The target is a bacterial acylphosphatase: MVMALRTVYLLVTGKVQGVFFRQSTRRTAQALGLCGYVRNLASGQVEALVQGESSAVQVLITYCSTGPERARVDRLDQEELSSENLHQFLTLMGVDSIGEGFSLLPDR

The starting binder is a nanobody: QVQLQESGGGLVQPGGSLRLSCAASGSISGILRTGWYRQAPGKQREQVATIIFRFRTDYADSVKGRFTISRDNAKNTVYLQMNSLKPEDTAVYYCNAGGASGRRLRVESWGQGTQVTVSS

In silico complex, binder last:
């Protein structure tokens, strides 16, 4: 039986920078065994790429819709990524690869 | 391969607004990145705004807060709303689509351009 990886891009809009959003997302993702990254954007948004087992990915998505106590999430945009599109997407985002863990990337 | 056609350019006074449209000949729903670039006389073409999917935007610093890119996959159209226009925005504006057609057959498409002139 083949277990398919789910890969999802998330864009979080609201009061989401300077409120521990990135750090709490990384901690939650690590606890769920997920790979990917999270980082702040110059727009004031937070973005994440999340990859792993489908139910674990969904738990992280649900977490990001609320975020930590001091955050206010006004909007969560999400897009599924196929394995065929992943390399091109990472190139567009300026990311070399997603490793075995969940990374906190420099602001973009 | 998608063909792109820009429209909406013209002559406008400083402080005015224009909305550029970029109509695609086919579906853009599978194309990761679309955007607007501009080229003023004697200068290199520069990025103005890009959008990945329907929501992940990036803007040149010179246009932040004044320009808004959007994308309507159902209409196969990309838009650039340009407010508070300045003479420095004068340029030919080009629509661009680069897609998720796979690494081996990645093809960028460019429109023919539409002139925007901002003068008093």
């Amino acid at each position: 039986m083949v277990m398919a990886l789910r890969t999802v891009y998330l864009l979080v809009t609201g009061k989401v920078q300077g409120v521990f959003f990135r750090q709490s997302t990384r901690r939650t993702a690590q606890a769920l065994g997920l790979c990917g990254y999270v980082r702040n954007l110059a727009s004031g948004q937070v973005e994440a790429l999340v990859q792993g087992e489908s139910s674990a990915v969904q738990v992280l998505i649900t977490y990001c819709s609320t975020g930590p106590e001091r955050a206010r999430v006004d909007r969560l945009d999400q897009e599924e990524l196929s394995s065929e599109n992943l390399h091109q997407f990472l190139t567009l985002m300026g990311v070399d690869s997603i490793g075995e863990g969940f990374s906190l990337l420099p602001d973009r | 391969q998608v063909q792109l056609q820009e429209s909406g350019g013209g002559l406008v006074q400083p402080g005015g607004s224009l909305r550029l449209s970029c109509a695609a000949s086919g579906s853009i729903s599978g194309i990761l990145r679309t955007g607007w670039y501009r080229q003023a006389p004697g200068k290199q073409r520069e990025q103005v705004a890009t959008i990945i999917f329907r929501f992940r935007t990036d803007y040149a610093d010179s246009v932040k807060g004044r320009f808004t890119i959007s994308r309507d996959n159902a209409k196969n159209t990309v838009y650039l709303q340009m407010n508070s226009l300045k003479p420095e925005d004068t340029a030919v504006y080009y629509c661009n689509a680069g897609g998720a057609s796979g690494r081996r057959l990645r093809v960028e498409s460019w429109g023919q351009g539409t002139q925007v002139t901002v003068s008093s």

The site has two parts. The target's strands present Tyr9, Leu11 and Leu41 along with the acidic Glu47, Asp77 and Glu79, and a helical stretch presents Gln88, Phe89 and Leu92. Target residues are abbreviated throughout, while binder residues are spelled out and numbered sequentially, not by an antibody scheme.

CDR2 makes most of the starting contacts, and CDR1 rests against the helix. Each variant is built from the best design so far, the incumbent, and compared with it. All structures and binding changes here are computed predictions, not laboratory measurements.

When it comes to isoleucine 52 to aspartate, arginine 103 to glutamine and arginine 106 to asparagine, predicted binding gets much worse. Isoleucine 52 lies against Phe89 and Leu92, while neither arginine has a steady partner. The variant cannot be placed reliably, plausibly because a carboxylate is costly to bury on that hydrophobic patch.

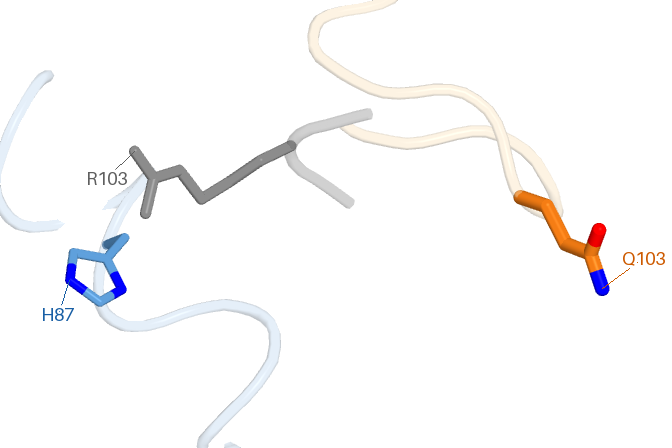
Arginine 103 to glutamine near His87, overlaid on the earlier pose, with the old side chain gray, the new one orange and the target blue. Each close-up shows one of several predicted models, with close polar atoms joined by dashes; the discussion ignores those that don't recur across predictions.

In the model, phenylalanine 53 to tyrosine, arginine 56 to phenylalanine and arginine 106 to threonine appear to compromise binding severely. In the incumbent, phenylalanine 53 sits among Tyr9, Glu79, Leu81 and Phe89, and arginine 56 forms a hydrogen bond to Tyr9 and a salt bridge with Glu47. Phenylalanine at 56 could make neither bond, though the variant's pose is too uncertain to inspect.

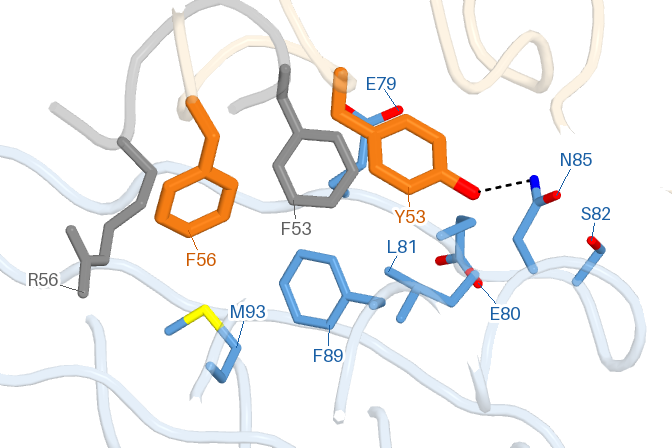
Phenylalanine 53 to tyrosine and arginine 56 to phenylalanine, with Glu79, Leu81, Phe89 and Met93.

Phenylalanine 55 to isoleucine, glycine 99 to tyrosine and arginine 103 to glutamate: probably a much worse binder, by prediction. The smaller residue at 55 keeps Tyr9 and Asp77 but gives up Leu11, Gln78 and Glu79. Phenylalanine 53 leaves Tyr9 and arginine 56 loses its hydrogen bond. New contacts, including a backbone hydrogen bond from tyrosine 99 to Gln88, evidently do not compensate.

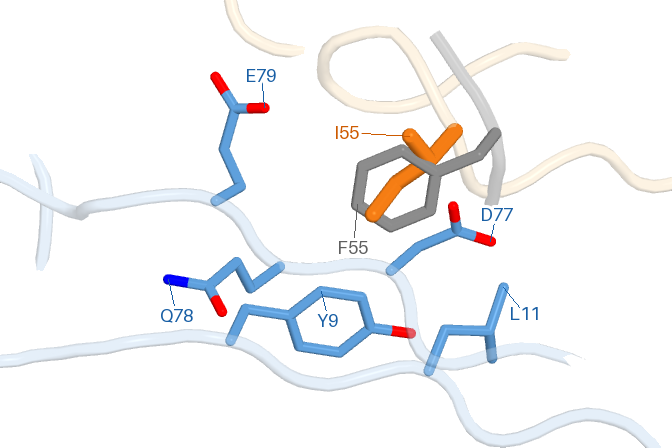
Phenylalanine 55 to isoleucine, with Tyr9, Leu11 and Asp77.

Phenylalanine 53 to leucine with arginine 106 to leucine, against the incumbent: a tie in predicted binding. Leucine 53 keeps all the ring's partners except Leu81, and arginine 54 gains a salt bridge and a backbone hydrogen bond to Glu79. Leucine 106 only grazes Gln88. The ring at 53 seems dispensable, but the starting design stays.

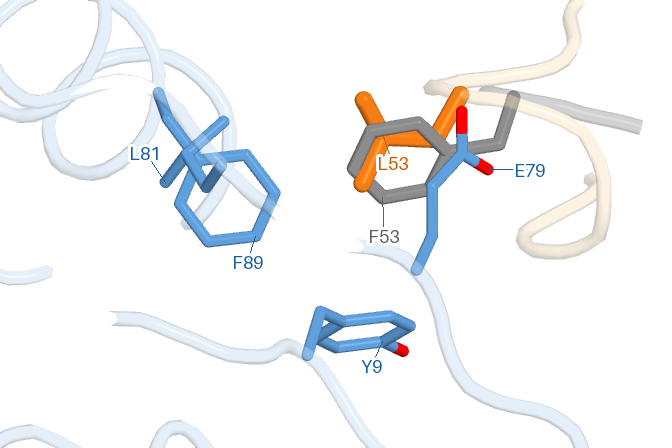
Phenylalanine 53 to leucine, with Tyr9, Glu79, Leu81 and Phe89.

With phenylalanine 53 to tyrosine and arginine 56 to glutamate, predicted binding falls sharply. No dependable pose emerges. Charge reversal would put an acid where Glu47 had a positive partner, although the tyrosine may share the blame.

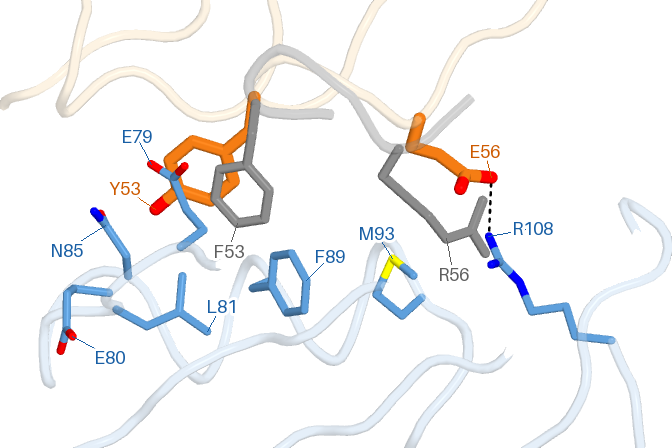
Phenylalanine 53 to tyrosine and arginine 56 to glutamate, with Glu79, Phe89 and Arg108.

As modelled, isoleucine 52 to glutamine and phenylalanine 53 to valine appear to weaken binding greatly. Both original residues touch Phe89. A polar amide and a short branched side chain probably cover it poorly, and the binder's position becomes uncertain.

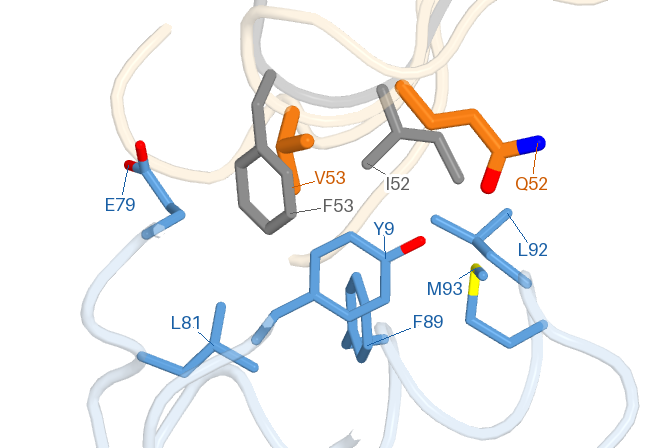
Isoleucine 52 to glutamine and phenylalanine 53 to valine, with Tyr9, Phe89 and Leu92.

Phenylalanine 55 to leucine and alanine 100 to glutamine: expected to be a far worse binder. Position 55 loses only Leu11, and position 100 still just brushes Gln88. Tyr9 loses its contact with phenylalanine 53 and its hydrogen bond with arginine 56. These modest changes do not fully explain so large a drop.

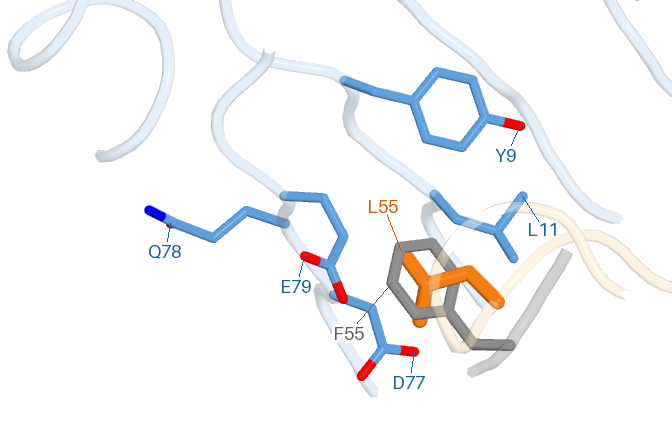
Phenylalanine 55 to leucine, with Tyr9, Leu11 and Gln78.

Phenylalanine 53 to methionine, arginine 56 to phenylalanine and arginine 103 to leucine, against the incumbent: a large predicted advantage to the incumbent. Removing the partner of Glu47 again coincides with an unreliable pose, so we learn little about methionine itself.

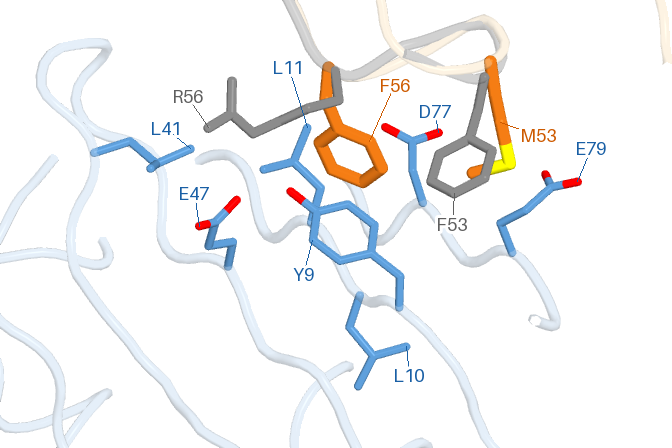
Phenylalanine 53 to methionine and arginine 56 to phenylalanine, overlaid on the earlier pose, with Tyr9, Glu47 and Glu79.

For arginine 33 to phenylalanine, arginine 56 to glutamine and glycine 99 to leucine, computed binding gets much worse. Arginine 33 normally rests on Leu92, and glycine 99 skims Gln88. Glutamine at 56 can donate hydrogen bonds, yet no clear pose results, which hints that the charge matters.

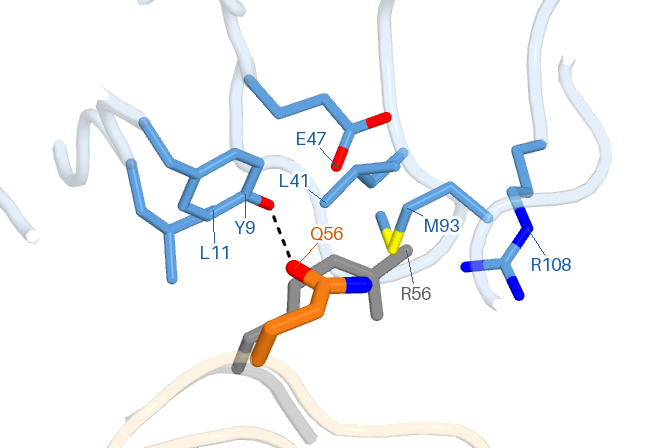
Arginine 56 to glutamine, with Tyr9, Leu41 and Glu47.

By prediction, phenylalanine 53 to lysine and glycine 98 to serine appear to compromise binding. Lysine forms a salt bridge with Glu79 but abandons Tyr9, Leu81 and Phe89, and phenylalanine 55 loses much of its packing too. Serine 98 has no lasting contact. The ion pair seems a poor trade for hydrophobic coverage.

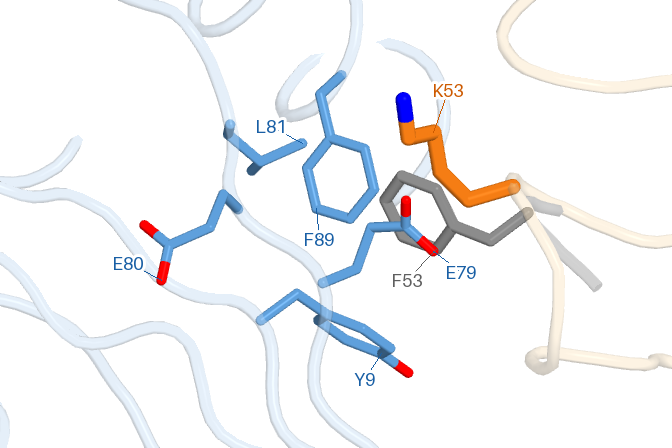
Phenylalanine 53 to lysine, with Tyr9, Glu79 and Phe89.

Phenylalanine 53 to leucine, phenylalanine 55 to isoleucine and leucine 105 to threonine: probably a better binder, as computed. Leucine 53 holds Tyr9, Glu79 and Phe89, isoleucine 55 holds Tyr9, Asp77 and Gln78, and position 105 remains free. Arginine 54 gains its salt bridge and backbone hydrogen bond to Glu79. Arginine 56 loses its hydrogen bond to Tyr9, so that bond looks inessential.

Isoleucine 55 has now appeared in both a losing and a winning variant, which suggests that the accompanying swaps matter. All three swaps pass into the new incumbent.

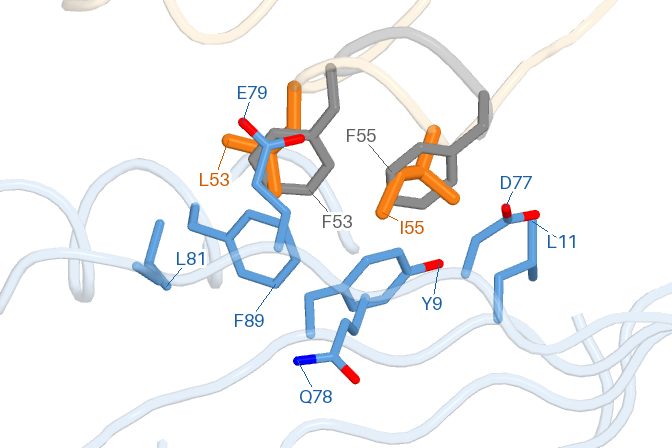
Phenylalanine 53 to leucine and phenylalanine 55 to isoleucine, with Tyr9, Asp77, Glu79 and Phe89.

Isoleucine 55 to lysine with arginine 56 to tyrosine, against the incumbent: predicted binding strongly favors the incumbent. The swaps replace a nonpolar contact on Tyr9 with a charge and remove the bridge to Glu47. Either could explain why no trustworthy pose remains.

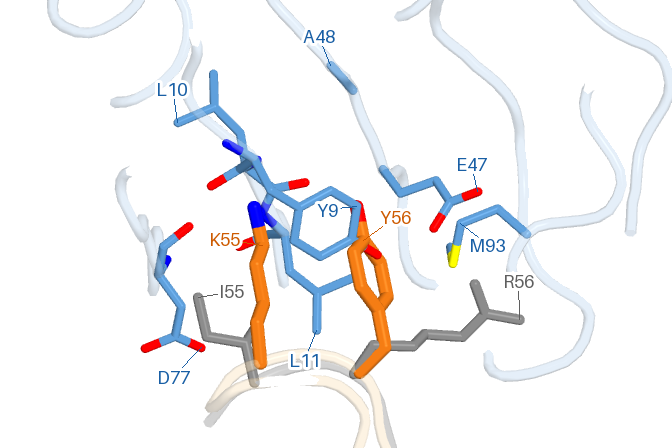
Isoleucine 55 to lysine and arginine 56 to tyrosine, overlaid on the earlier pose, with Tyr9, Glu47 and Asp77.

When it comes to glycine 30 to threonine, leucine 53 to lysine and arginine 104 to asparagine, modelled binding gets worse. Threonine 30 and asparagine 104 hardly reach the target. Lysine 53 touches Glu79 and Leu81 but again lets go of Tyr9 and Phe89, the likeliest cost.

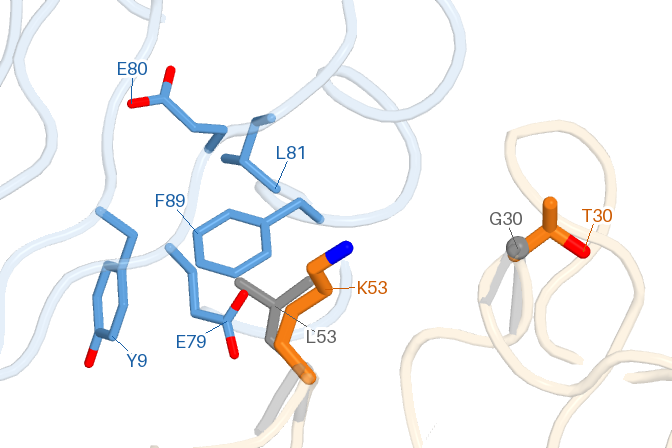
Leucine 53 to lysine and glycine 30 to threonine, with Tyr9, Glu79 and Phe89.

In the model, glycine 99 to tyrosine and arginine 106 to leucine appear to boost binding. Where arginine 106 had no steady partner, leucine lies across Gln88, Thr91 and Leu92, a nonpolar side chain covering the helix face. Also in CDR3, alanine 100 settles on Gln88 and arginine 104 on His87, while isoleucine 52 gains Met93.

Tyrosine 99 makes no lasting contact. It may help shape the loop, since leucine 106 only grazed the target in an earlier background, but neither swap is tested alone. Both are carried forward.

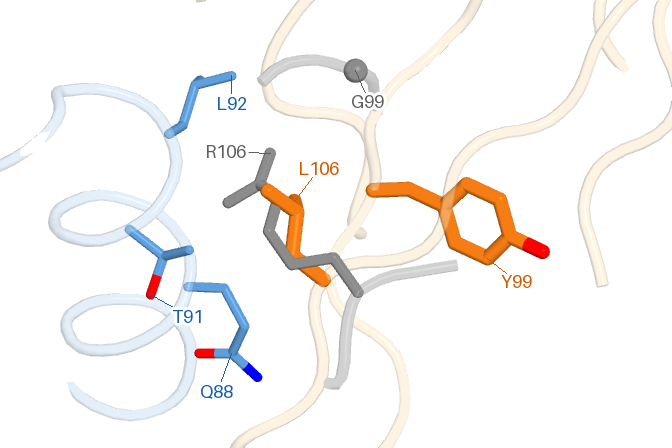
Arginine 106 to leucine and glycine 99 to tyrosine, superposed, with Gln88, Thr91 and Leu92.

Arginine 104 to tyrosine and glutamate 108 to aspartate: probably neutral for predicted binding. Tyrosine still leans on His87, without the arginine's hydrogen bond, and position 108 stays out of contact. Packing may be enough at 104, and the incumbent stands.

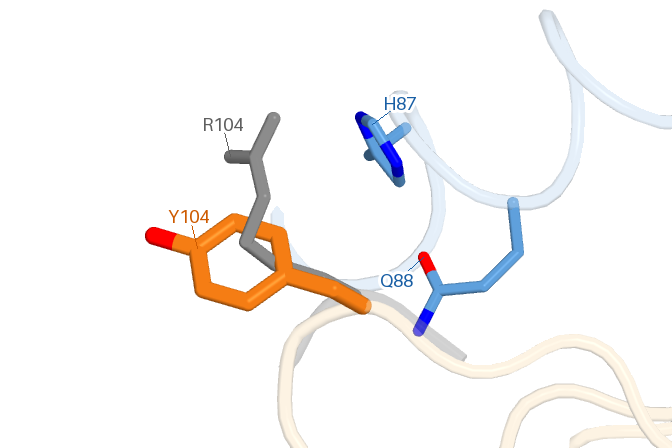
Arginine 104 to tyrosine, with His87 and Gln88.

Arginine 54 to leucine, arginine 56 to threonine and arginine 103 to histidine, against the incumbent: a wide predicted margin for the incumbent. The salt bridges to Glu79 and Glu47 both become impossible, which probably explains why the variant has no settled placement.

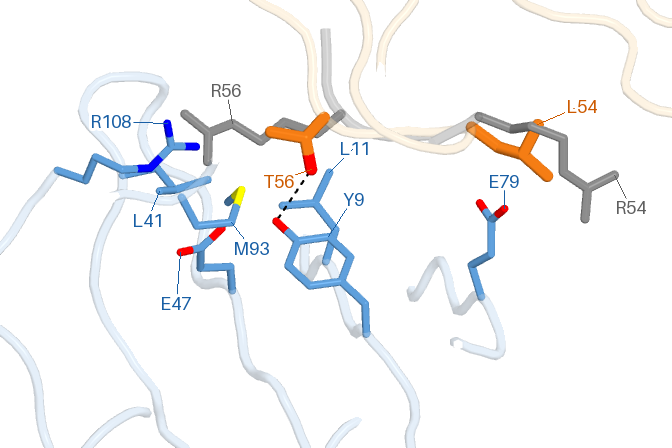
Arginine 54 to leucine and arginine 56 to threonine, with Tyr9, Glu47 and Glu79.

With arginine 33 to tyrosine and arginine 104 to glutamine, predicted binding declines. Tyrosine 33 keeps the Leu92 contact, but glutamine 104 only skims His87 and Gln88. Isoleucine 52 also leaves Phe89, and arginine 54 loses its backbone hydrogen bond, so the cost may be spread across the interface.

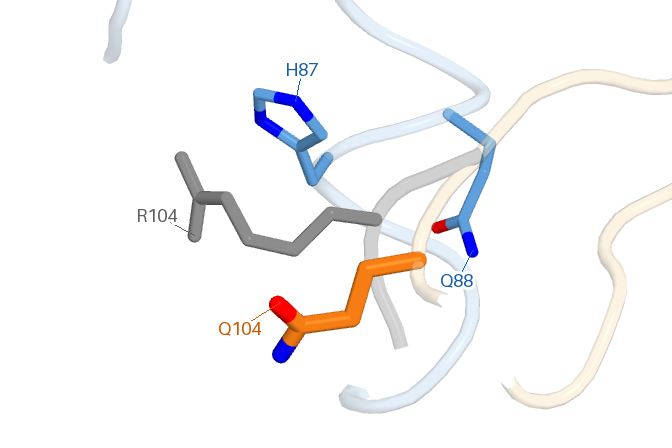
Arginine 104 to glutamine, with His87 and Gln88.

As computed, leucine 53 to tyrosine and alanine 100 to threonine appear to compromise binding badly. Like lysine, tyrosine 53 touches Glu79 and Leu81 while missing Tyr9 and Phe89, perhaps because its polar tip fits poorly there. Threonine 100 keeps Gln88 but loses Asn85, and arginine 104 no longer packs against His87.

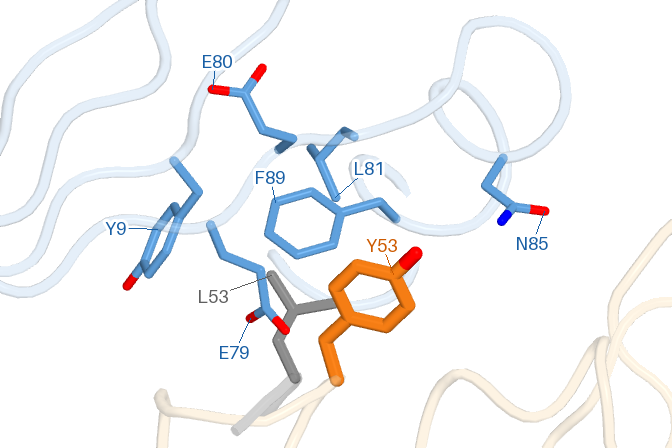
Leucine 53 to tyrosine, with Tyr9, Glu79, Leu81 and Phe89.

The best design overall carries leucine 53, isoleucine 55, tyrosine 99, threonine 105 and leucine 106. Its interface is modelled with confidence, and it is predicted to bind far better than the start.

Its sequence is: QVQLQESGGGLVQPGGSLRLSCAASGSISGILRTGWYRQAPGKQREQVATIILRIRTDYADSVKGRFTISRDNAKNTVYLQMNSLKPEDTAVYYCNAGYASGRRTLVESWGQGTQVTVSS

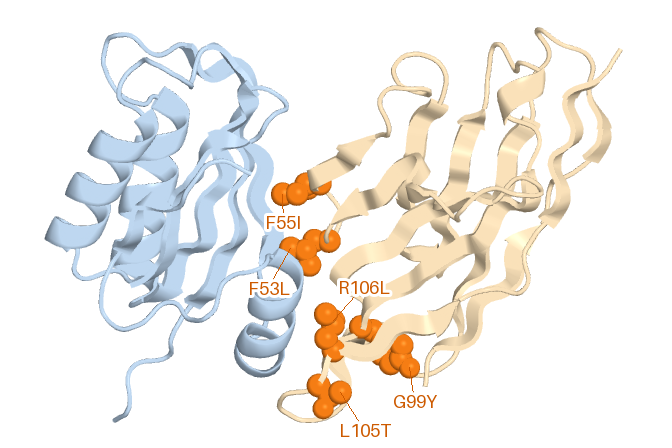
The final complex, with the target pale blue, the binder pale orange and the side chains that differ from the start as orange spheres.

Against this target, the predictions favor a CDR2 that combines hydrophobic packing with positive charge. Isoleucine 52 covers Phe89 and Met93, leucine 53 spans Tyr9 and Phe89, and arginines 54 and 56 pair with Glu79 and Glu47. Isoleucine suits position 55 in the company of leucine 53 and threonine 105, though shrinking that residue is no general remedy. Along the helix, they favor leucine 32 against Phe89, a small residue at 100, a side chain at 104 large enough to lie on His87, and leucine 106 together with tyrosine 99.

They disfavor polar residues at 52, lysine or tyrosine at 53, and above all the loss of arginine 56. Although it sits near the target's positive Arg39 and is never swapped alone, every variant without it is predicted to bind far worse.